# An antibody Fv against a bacterial HPr family phosphocarrier protein

The target, an HPr family phosphocarrier protein: MKTYMLDLNSIDRVKGFVSAIEKFDGYFDIATGRYVVDAKSIMGIFSMDLNRKIEFRILETNAQISEVEAAIAPYLA

The starting Fv, numbered sequentially along each chain: VH: QVQLQESGPGLVKPSETLSVTCTVSGGSISDYYTNWGWIRQPPGKGLEWIGSIYVSRSTTYNPSLKSRVTISVDTSKNQFSLKLSSVTAADTAVYYCAREPWLPLNEFIYEQLYIVDHWGQGTLVTVSS VL: DIQMTQSPSTLSASVGDSVTITCRASQSIDDDLAWYQQKPGKAPKLLIYKADTLQSGVPSRFSGSGSGTEFTLTISSLQPDDFATYYCQQDYTNNYTFGQGTKLEIK

In silico complex, binder last:
């Protein structure tokens, strides 16, 4: 499981991130401590405390990891 | 309804590897909102967590056993397995597999807990010559 | 490791009594505490999680309380089916640990 730290401290960054990740098939999470949401759920992400450290996790995908990494690069912390 | 069933040899010789497999029915081991664990209980004694696995990829182990423990998953059989190497008489116990569900807080957010809501029936593994 | 200490180790009571079992953690674990019941030859059964939340299907005569380092399980109006061993468990960390158990015996 590969994990990345994100900065999603604005509405535009959340929207951009979700748009970037939606095109990949697979299962991806956003976590703050013990609280976890689906990375493709814009409503779920907005329900989190985005002032805390945000962890993005690649759980399962048929996509090339390098392509996912490139897509999320603008949103890395 | 989720059910868990342990299987494996009931007798293991000292210094060999103990192996137990848990078969899950009524649910999927690939569920992304659940951990799957192993817990043991020596006869007449208390409960000891051995290790847990999340989504067949991330394992956590009891620090006291970590050097001897491997947990693996076979998603095609809906099973997960425990291997404990270099066993001694102190490893004689009933071995339980466990489901550790996450708590849905609302329709979007889960809280990752480490509670056990379903246990297998347990299988006694005896370490003896 | 977070150590969980139960008291008493053994408790004798009669049907209809109310009893309280105590669990103490070696550090604060907030409300991340669960209780289990185990009968001889059987797997444990989850009773309570998050210190005071009753698991579905568990009778309301079971209740939990506490936070931080000290927690209690109370069983009101004991039934014959309640004579068993009880374990507390912290789930504050993924390295979860159990108390040593409290055996509830019929008087």
């Amino acid at each position: 499981m590969k994990t990345y730290m994100l900065d999603l401290n604005s509405i535009d960054r959340v929207k951009g991130f979700v748009s970037a990740i939606e095109k990949f098939d697979g299962y991806f999470d956003i976590a703050t401590g013990r609280y976890v949401v689906d990375a493709k759920s814009i409503m779920g992400i907005f329900s989190m405390d985005l002032n805390r450290k945000i962890e993005f996790r690649i759980l399962e995908t048929n996509a090339q990891i390098s392509e996912v990494e490139a897509a999320i690069a603008p949103y890395l912390a | 309804q989720v059910q868990l069933q342990e299987s494996g040899p009931g007798l293991v010789k000292p210094s060999e590897t103990l192996s137990v497999t848990c078969t899950v029915s009524g649910g999927s081991i690939s569920d992304y909102y659940t951990n799957w664990g192993w817990i043991r209980q020596p006869p007449g004694k208390g409960l000891e967590w051995i290790g847990s696995i999340y989504v067949s990829r991330s394992t956590t182990y009891n620090p006291s056993l970590k050097s001897r423990v491997t947990i693996s998953v076979d998603t095609s059989k809906n099973q997960f397995s425990l291997k404990l190497s270099s066993v001694t008489a102190a490893d004689t116990a009933v071995y339980y597999c466990a489901r550790e569900p996450w708590l849905p807080l609302n329709e979007f957010i889960y809280e990752q807990l480490y509670i056990v809501d379903h246990w297998g029936q347990g299988t006694l593994v005896t370490v003896s010559s | 490791d977070i150590q969980m200490t139960q008291s008493p180790s053994t408790l004798s009571a009669s049907v209809g009594d109310s009893v309280t079992i105590t669990c103490r953690a070696s550090q604060s674990i907030d409300d991340d505490l669960a209780w289990y019941q185990q009968k001889p030859g059987k797997a444990p059964k989850l009773l309570i999680y998050k210190a005071d939340t009753l698991q579905s299907g568990v009778p309301s005569r079971f209740s939990g309380s506490g936070s931080g380092t000290e927690f209690t399980l109370t069983i009101s109006s004991l039934q014959p089916d309640d004579f068993a061993t009880y374990y507390c468990q912290q789930d504050y960390t993924n390295n979860y640990t159990f108390g040593q158990g409290t055996k509830l015996e019929i008087k």

All structures and outcomes here are computed predictions, untested by experiment.

## The heavy-chain loops along the target's strands

The first step, heavy-chain Y32H/Y54K, is predicted to be neutral. In CDR-H1, histidine still lies against target Y27 but lacks the tyrosine's hydrogen bond to E60. In CDR-H2, lysine gives up the packing on target L59. Heavy-chain Y33 and R57 also lose hydrogen bonds, while S56 reaches target M1. The lost contacts appear dispensable or compensated, and the starting design remains the current lead.

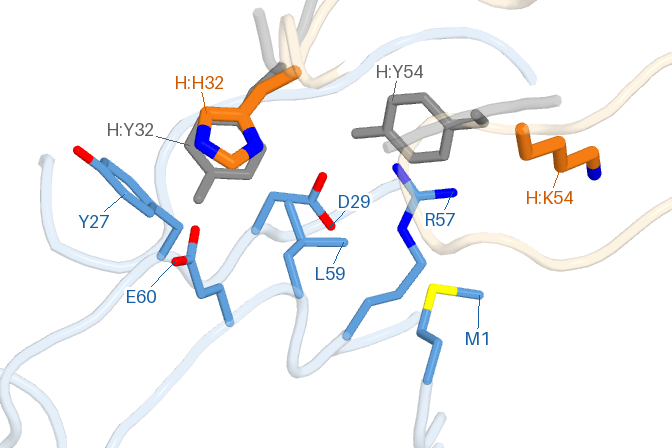
Heavy-chain Y32H/Y54K near target Y27, L59 and E60, with old side chains gray, new ones orange and target residues blue. Each close-up shows one of several predicted models, with close polar atoms joined by dashes; the text counts only contacts that most of the models share.

Heavy-chain Q112Y, in CDR-H3, is predicted to bind worse and is dropped. Tyrosine preserves the glutamine's backbone hydrogen bonds to target R34, and neighboring heavy-chain E111 gains a salt bridge to that arginine. Farther away, heavy-chain Y33 and R57 lose their hydrogen bonds to target Y27 and L59. The ring may be awkward to accommodate, though the local contacts show no defect.

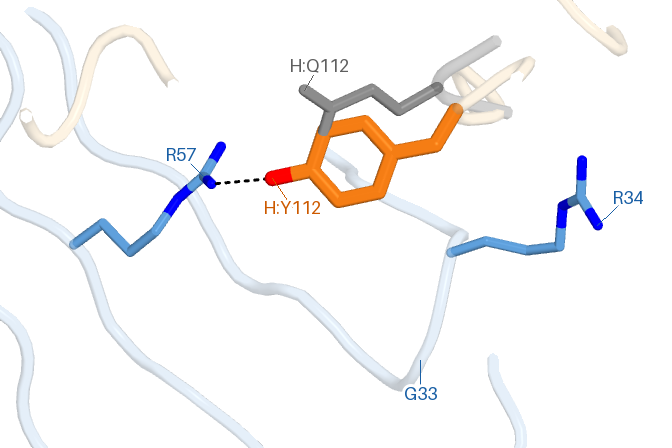
Heavy-chain Q112Y beside target G33, R34 and R57.

With heavy-chain Y33G/F108L, predicted binding is about the same, so the lead stands. Leucine covers target M43 and G44 as phenylalanine did, suggesting that this helical surface accepts an aliphatic side chain too. Glycine abandons target Y27, and heavy-chain Y32 loses its contacts as well. New contacts from CDR-H3 to target R34 and V36 may offset these losses.

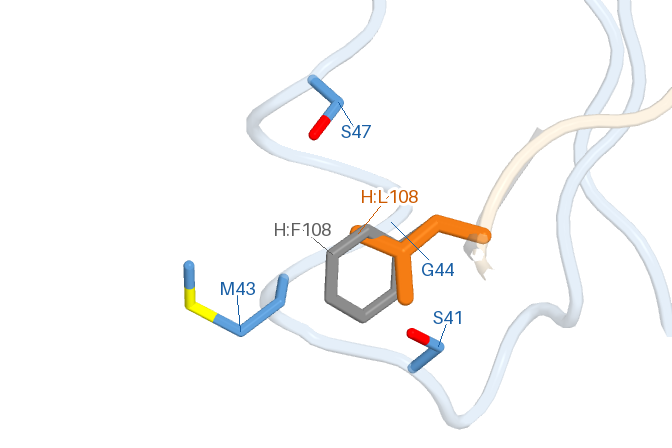
Heavy-chain F108L beside target M43, G44 and S47.

## CDR-H1 and CDR-H2 near target Y27, D29 and L59

Heavy-chain Y32R/S58I comes out ahead in the prediction and becomes the current lead. Arginine keeps the packing on target Y27 and trades the E60 hydrogen bond for salt bridges to D29 and D38 and a hydrogen bond to the F28 backbone. Its long, positively charged side chain suits an aromatic ring flanked by acids. Isoleucine packs against target M1, which serine only grazed. This step alone cannot apportion the gain.

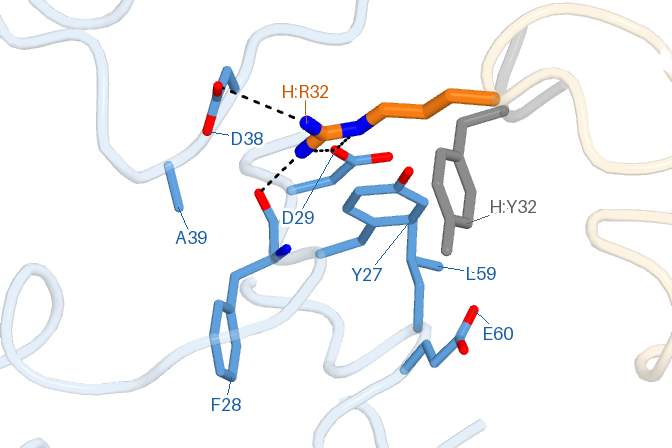
Heavy-chain Y32R among target Y27, F28, D29 and D38.

Heavy-chain R32M underperforms in silico by a wide margin and is discarded. Methionine still rests on target Y27, but the salt bridges and the bond to F28 disappear. Because it retains much of arginine's length and flexibility, the result points to the charged, hydrogen-bonding tip as the valuable part.

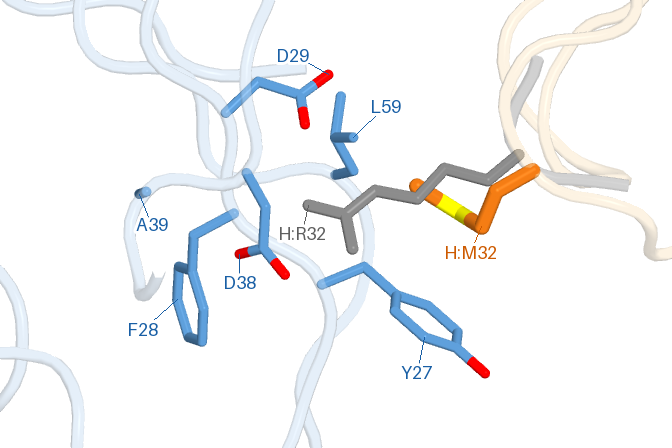
Heavy-chain R32M near target Y27, D29 and D38.

The next step, heavy-chain Y33F/Y54N, is predicted to be strongly deleterious, and the lead is kept. Tyrosine 33 only brushed target D38, and phenylalanine is similarly distant from D29 and V36. Asparagine loses the packing on target L59, while light-chain K50 sits near the like charge of target R34. Since the L59 contact also vanished in the neutral Y32H/Y54K step, these contacts do not readily explain so large a drop.

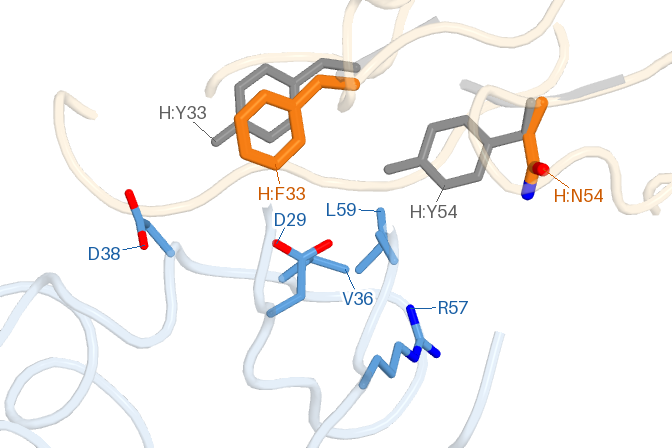
Heavy-chain Y33F/Y54N near target D29, V36, D38 and L59.

Heavy-chain I58A makes no appreciable difference in the prediction, and isoleucine stays. Alanine scarcely reaches target M1, while heavy-chain V55 and S56 settle against L59, with V55 also meeting Y27. The M1 contact thus seems replaceable. Together with R32M, this suggests that arginine supplied most of the benefit of Y32R/S58I.

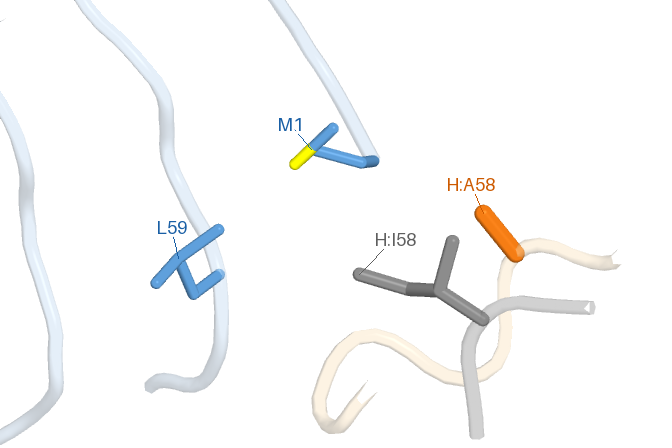
Heavy-chain I58A near target M1 and L59.

## CDR-H3 along target residues 34 to 37

Predicted binding is essentially unchanged by heavy-chain Y110W, which is not adopted. Both residues hydrogen-bond to target V36 from backbone to backbone, as paired strands do. The larger ring finds no new contact, consistent with a position that contributes through its main chain.

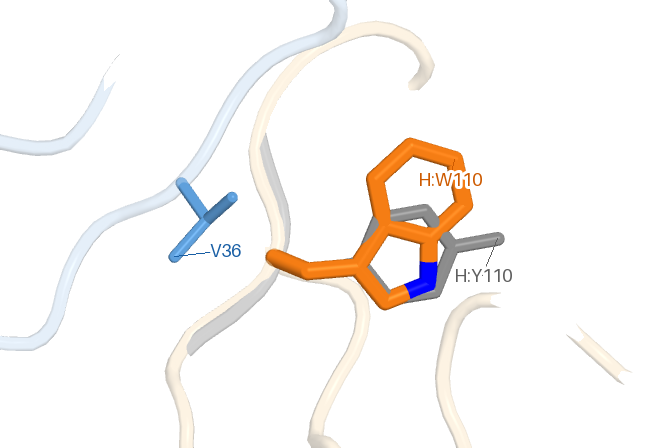
Heavy-chain Y110W beside target V36.

Heavy-chain I109E/Q112R falls far behind in the prediction and is set aside. Isoleucine packed against target Y35, V37 and S47. Glutamate loses S47 and places a charge on a largely nonpolar surface, where shedding water is probably costly. Arginine keeps the backbone bonds to target R34 and adds contacts with G33 and V36, but approaches the positive charge of target R57. Heavy-chain R32 also loses its salt bridge to D29. Either substitution could be responsible.

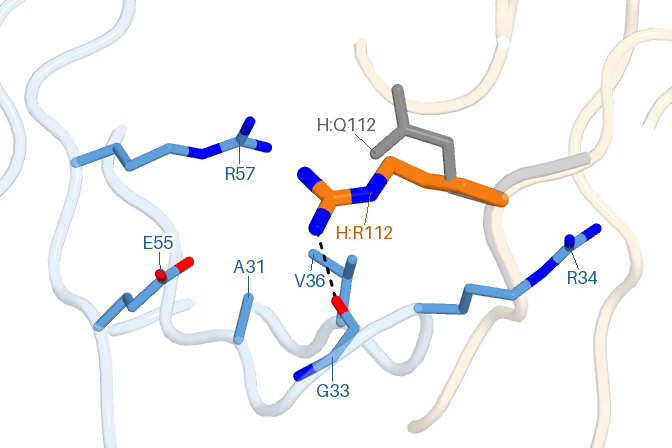
Heavy-chain Q112R near target G33, R34, V36 and R57.

On its own, heavy-chain Q112H is predicted to bind worse, so glutamine remains. As with tyrosine, the backbone bonds to target R34 survive. Elsewhere, CDR-H2 gains some packing and light-chain K50 again lies close to target R34. The cause is unclear, but both ring-bearing replacements have done less well than the slender, neutral amide.

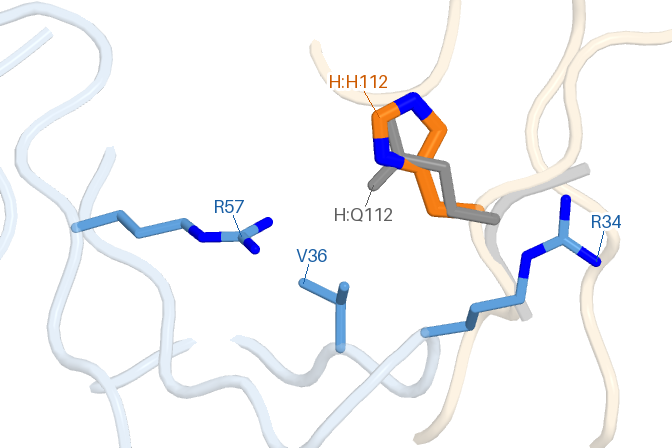
Heavy-chain Q112H near target R34, V36 and R57.

## Both chains around target R34 and Y35

Light-chain D32Y, in CDR-L1, outperforms the current lead in silico and replaces it. Aspartate formed a salt bridge with target R34, whereas tyrosine packs against that arginine. Heavy-chain Y114 now packs there too, and light-chain Y92 adds a hydrogen bond through its backbone. Aromatic rings pair well with arginine's flat, charged group. With light-chain D91 still providing a countercharge, enclosing R34 is plausibly worth more than another acid.

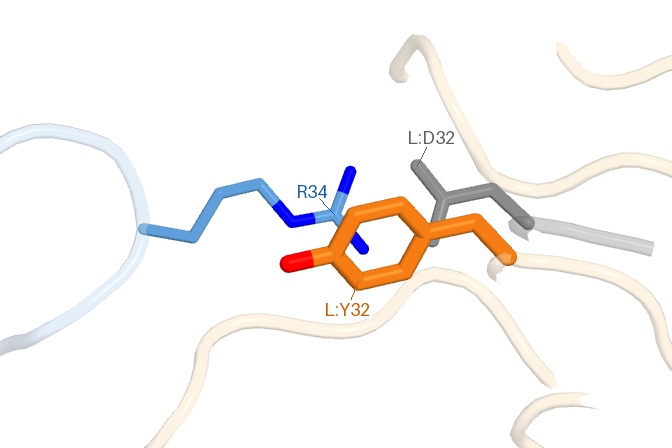
Light-chain D32Y beside target R34.

Heavy-chain L105I/I109E is predicted to bind far worse and is not retained. Isoleucine 105 meets target Y35 just as leucine did. Glutamate 109 again keeps Y35 and V37 but loses S47, and heavy-chain R57 loses its hydrogen bond to the target L59 backbone. I109E is never tried alone, but its presence in both of these sharply weaker pairs suggests that the patch resists a negative charge.

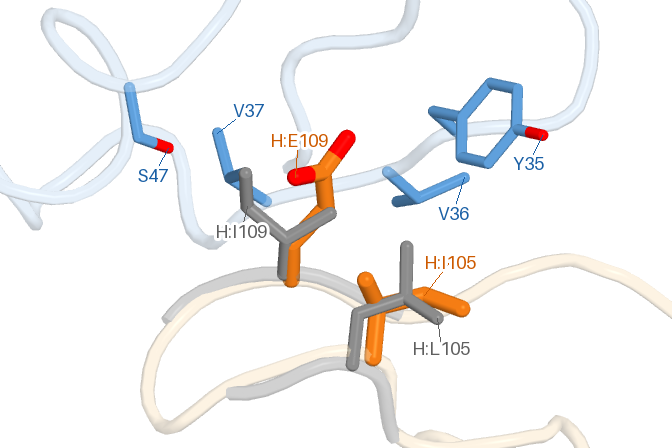
Heavy-chain L105I/I109E against target Y35, V37 and S47.

## CDR-H1 at target D29 and D38

Heavy-chain Y33R is predicted to be beneficial and is carried forward. Where tyrosine hardly reached target D38, arginine forms a salt bridge with D29. Meanwhile, heavy-chain R32 relinquishes its salt bridges and its bond to F28. The gain is therefore no simple addition of contacts: position 33 may offer a better approach to D29, or the extra positive charge may suit this acidic region as a whole.

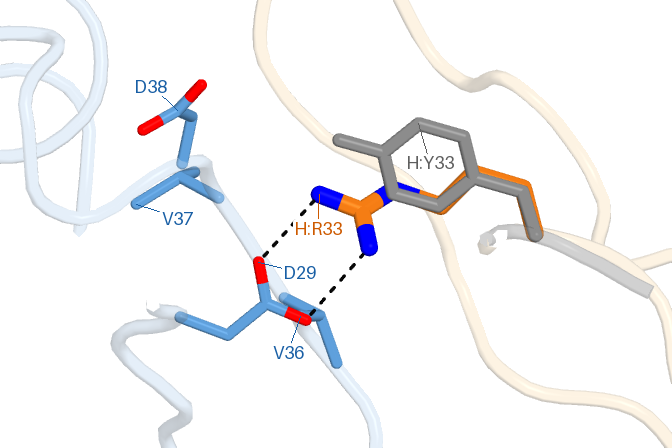
Heavy-chain Y33R near target D29 and D38.

Heavy-chain R33V comes out behind in the prediction, leaving arginine in place. Short, uncharged valine makes no lasting contact with the target. Heavy-chain R32 recovers its bond to the target F28 backbone but not its salt bridges, so neither position pairs with D29. This supports the value of a positive charge that reaches the aspartate.

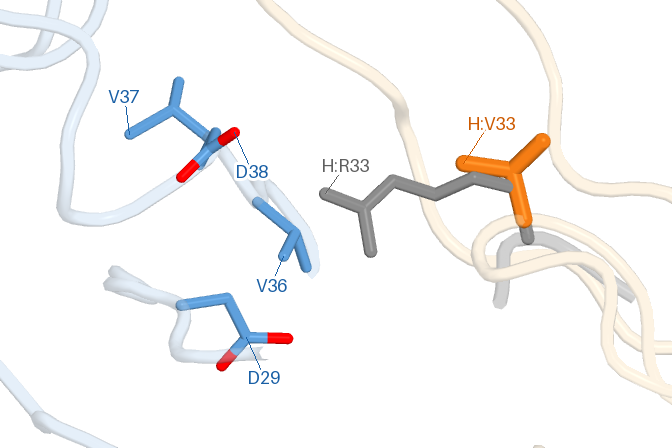
Heavy-chain R33V near target D29, V36 and D38.

## The CDR-H3 side chains near target Y35 and R57

The pair heavy-chain I109V/E111F performs on a par with the current lead in silico and is not taken up. Valine retains target Y35 and V37 but loses S47. Phenylalanine keeps the glutamate's packing on Y35 and extends it to R34, while heavy-chain R32 regains its polar contacts. Effects may cancel here. Still, valine loses the same contact as glutamate did at 109, which implicates charge more than the missing S47 contact in the I109E designs.

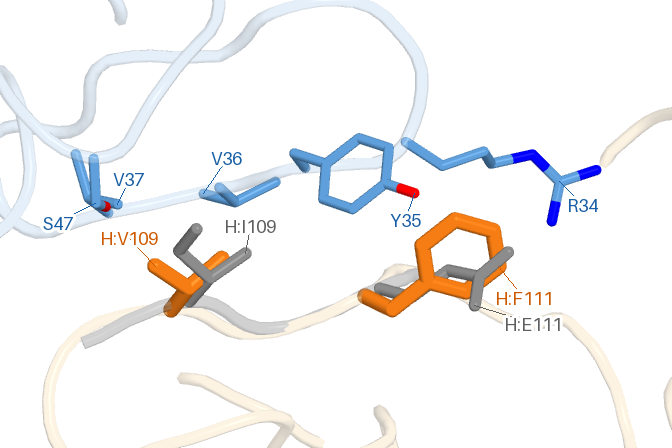
Heavy-chain I109V/E111F near target R34, Y35, V37 and S47.

Heavy-chain Q112R, now by itself, is predicted to be deleterious and is dropped. The backbone bonds to target R34 persist, and arginine again adds a hydrogen bond to the G33 backbone and packing on V36. Repulsion from target R57 may outweigh these additions. It cannot account for the tyrosine and histidine results, however, so a broader preference for glutamine's size and shape seems likely.

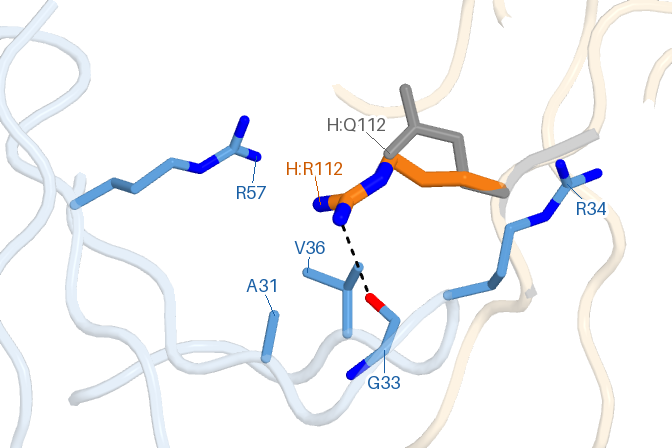
Heavy-chain Q112R beside target G33, R34, V36 and R57.

## The assembled interface

The best design carries heavy-chain Y32R/Y33R/S58I and light-chain D32Y. It is predicted to bind far better than the starting Fv, with a confidently modelled interface.

Its sequence is: VH: QVQLQESGPGLVKPSETLSVTCTVSGGSISDRRTNWGWIRQPPGKGLEWIGSIYVSRITTYNPSLKSRVTISVDTSKNQFSLKLSSVTAADTAVYYCAREPWLPLNEFIYEQLYIVDHWGQGTLVTVSS VL: DIQMTQSPSTLSASVGDSVTITCRASQSIDDYLAWYQQKPGKAPKLLIYKADTLQSGVPSRFSGSGSGTEFTLTISSLQPDDFATYYCQQDYTNNYTFGQGTKLEIK

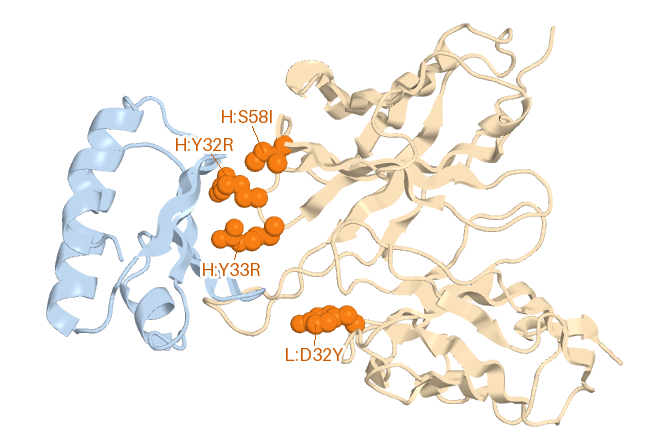
The whole final complex, with the target pale blue, the binder pale orange and side chains that differ from the start as orange spheres.

At the acidic patch around target D29 and D38, the predictions favor long, positively charged side chains. Arginine suits both heavy-chain 32 and 33; in the final model, the former packs on Y27 and L59 and the latter pairs with D29. Around target R34, they favor aromatic packing from light-chain Y32 and heavy-chain Y114, alongside the charge of light-chain D91.

Between these sites, the modelled CDR-H3 binds target V36 and R34 through the backbones of heavy-chain 110 and 112, with glutamine preferred at 112. Nonpolar side chains at heavy-chain 102, 105, 108 and 109 cover target V36, Y35, M43, G44 and V37. Heavy-chain 58 and 110 tolerate the size changes tried, and 108 and 111 appear adaptable, though only paired substitutions test them.

The predictions argue against methionine at heavy-chain 32, valine at 33, and tyrosine, histidine or arginine at 112. They also disfavor the Y33F/Y54N combination and, by inference from paired substitutions, a negative charge at heavy-chain 109.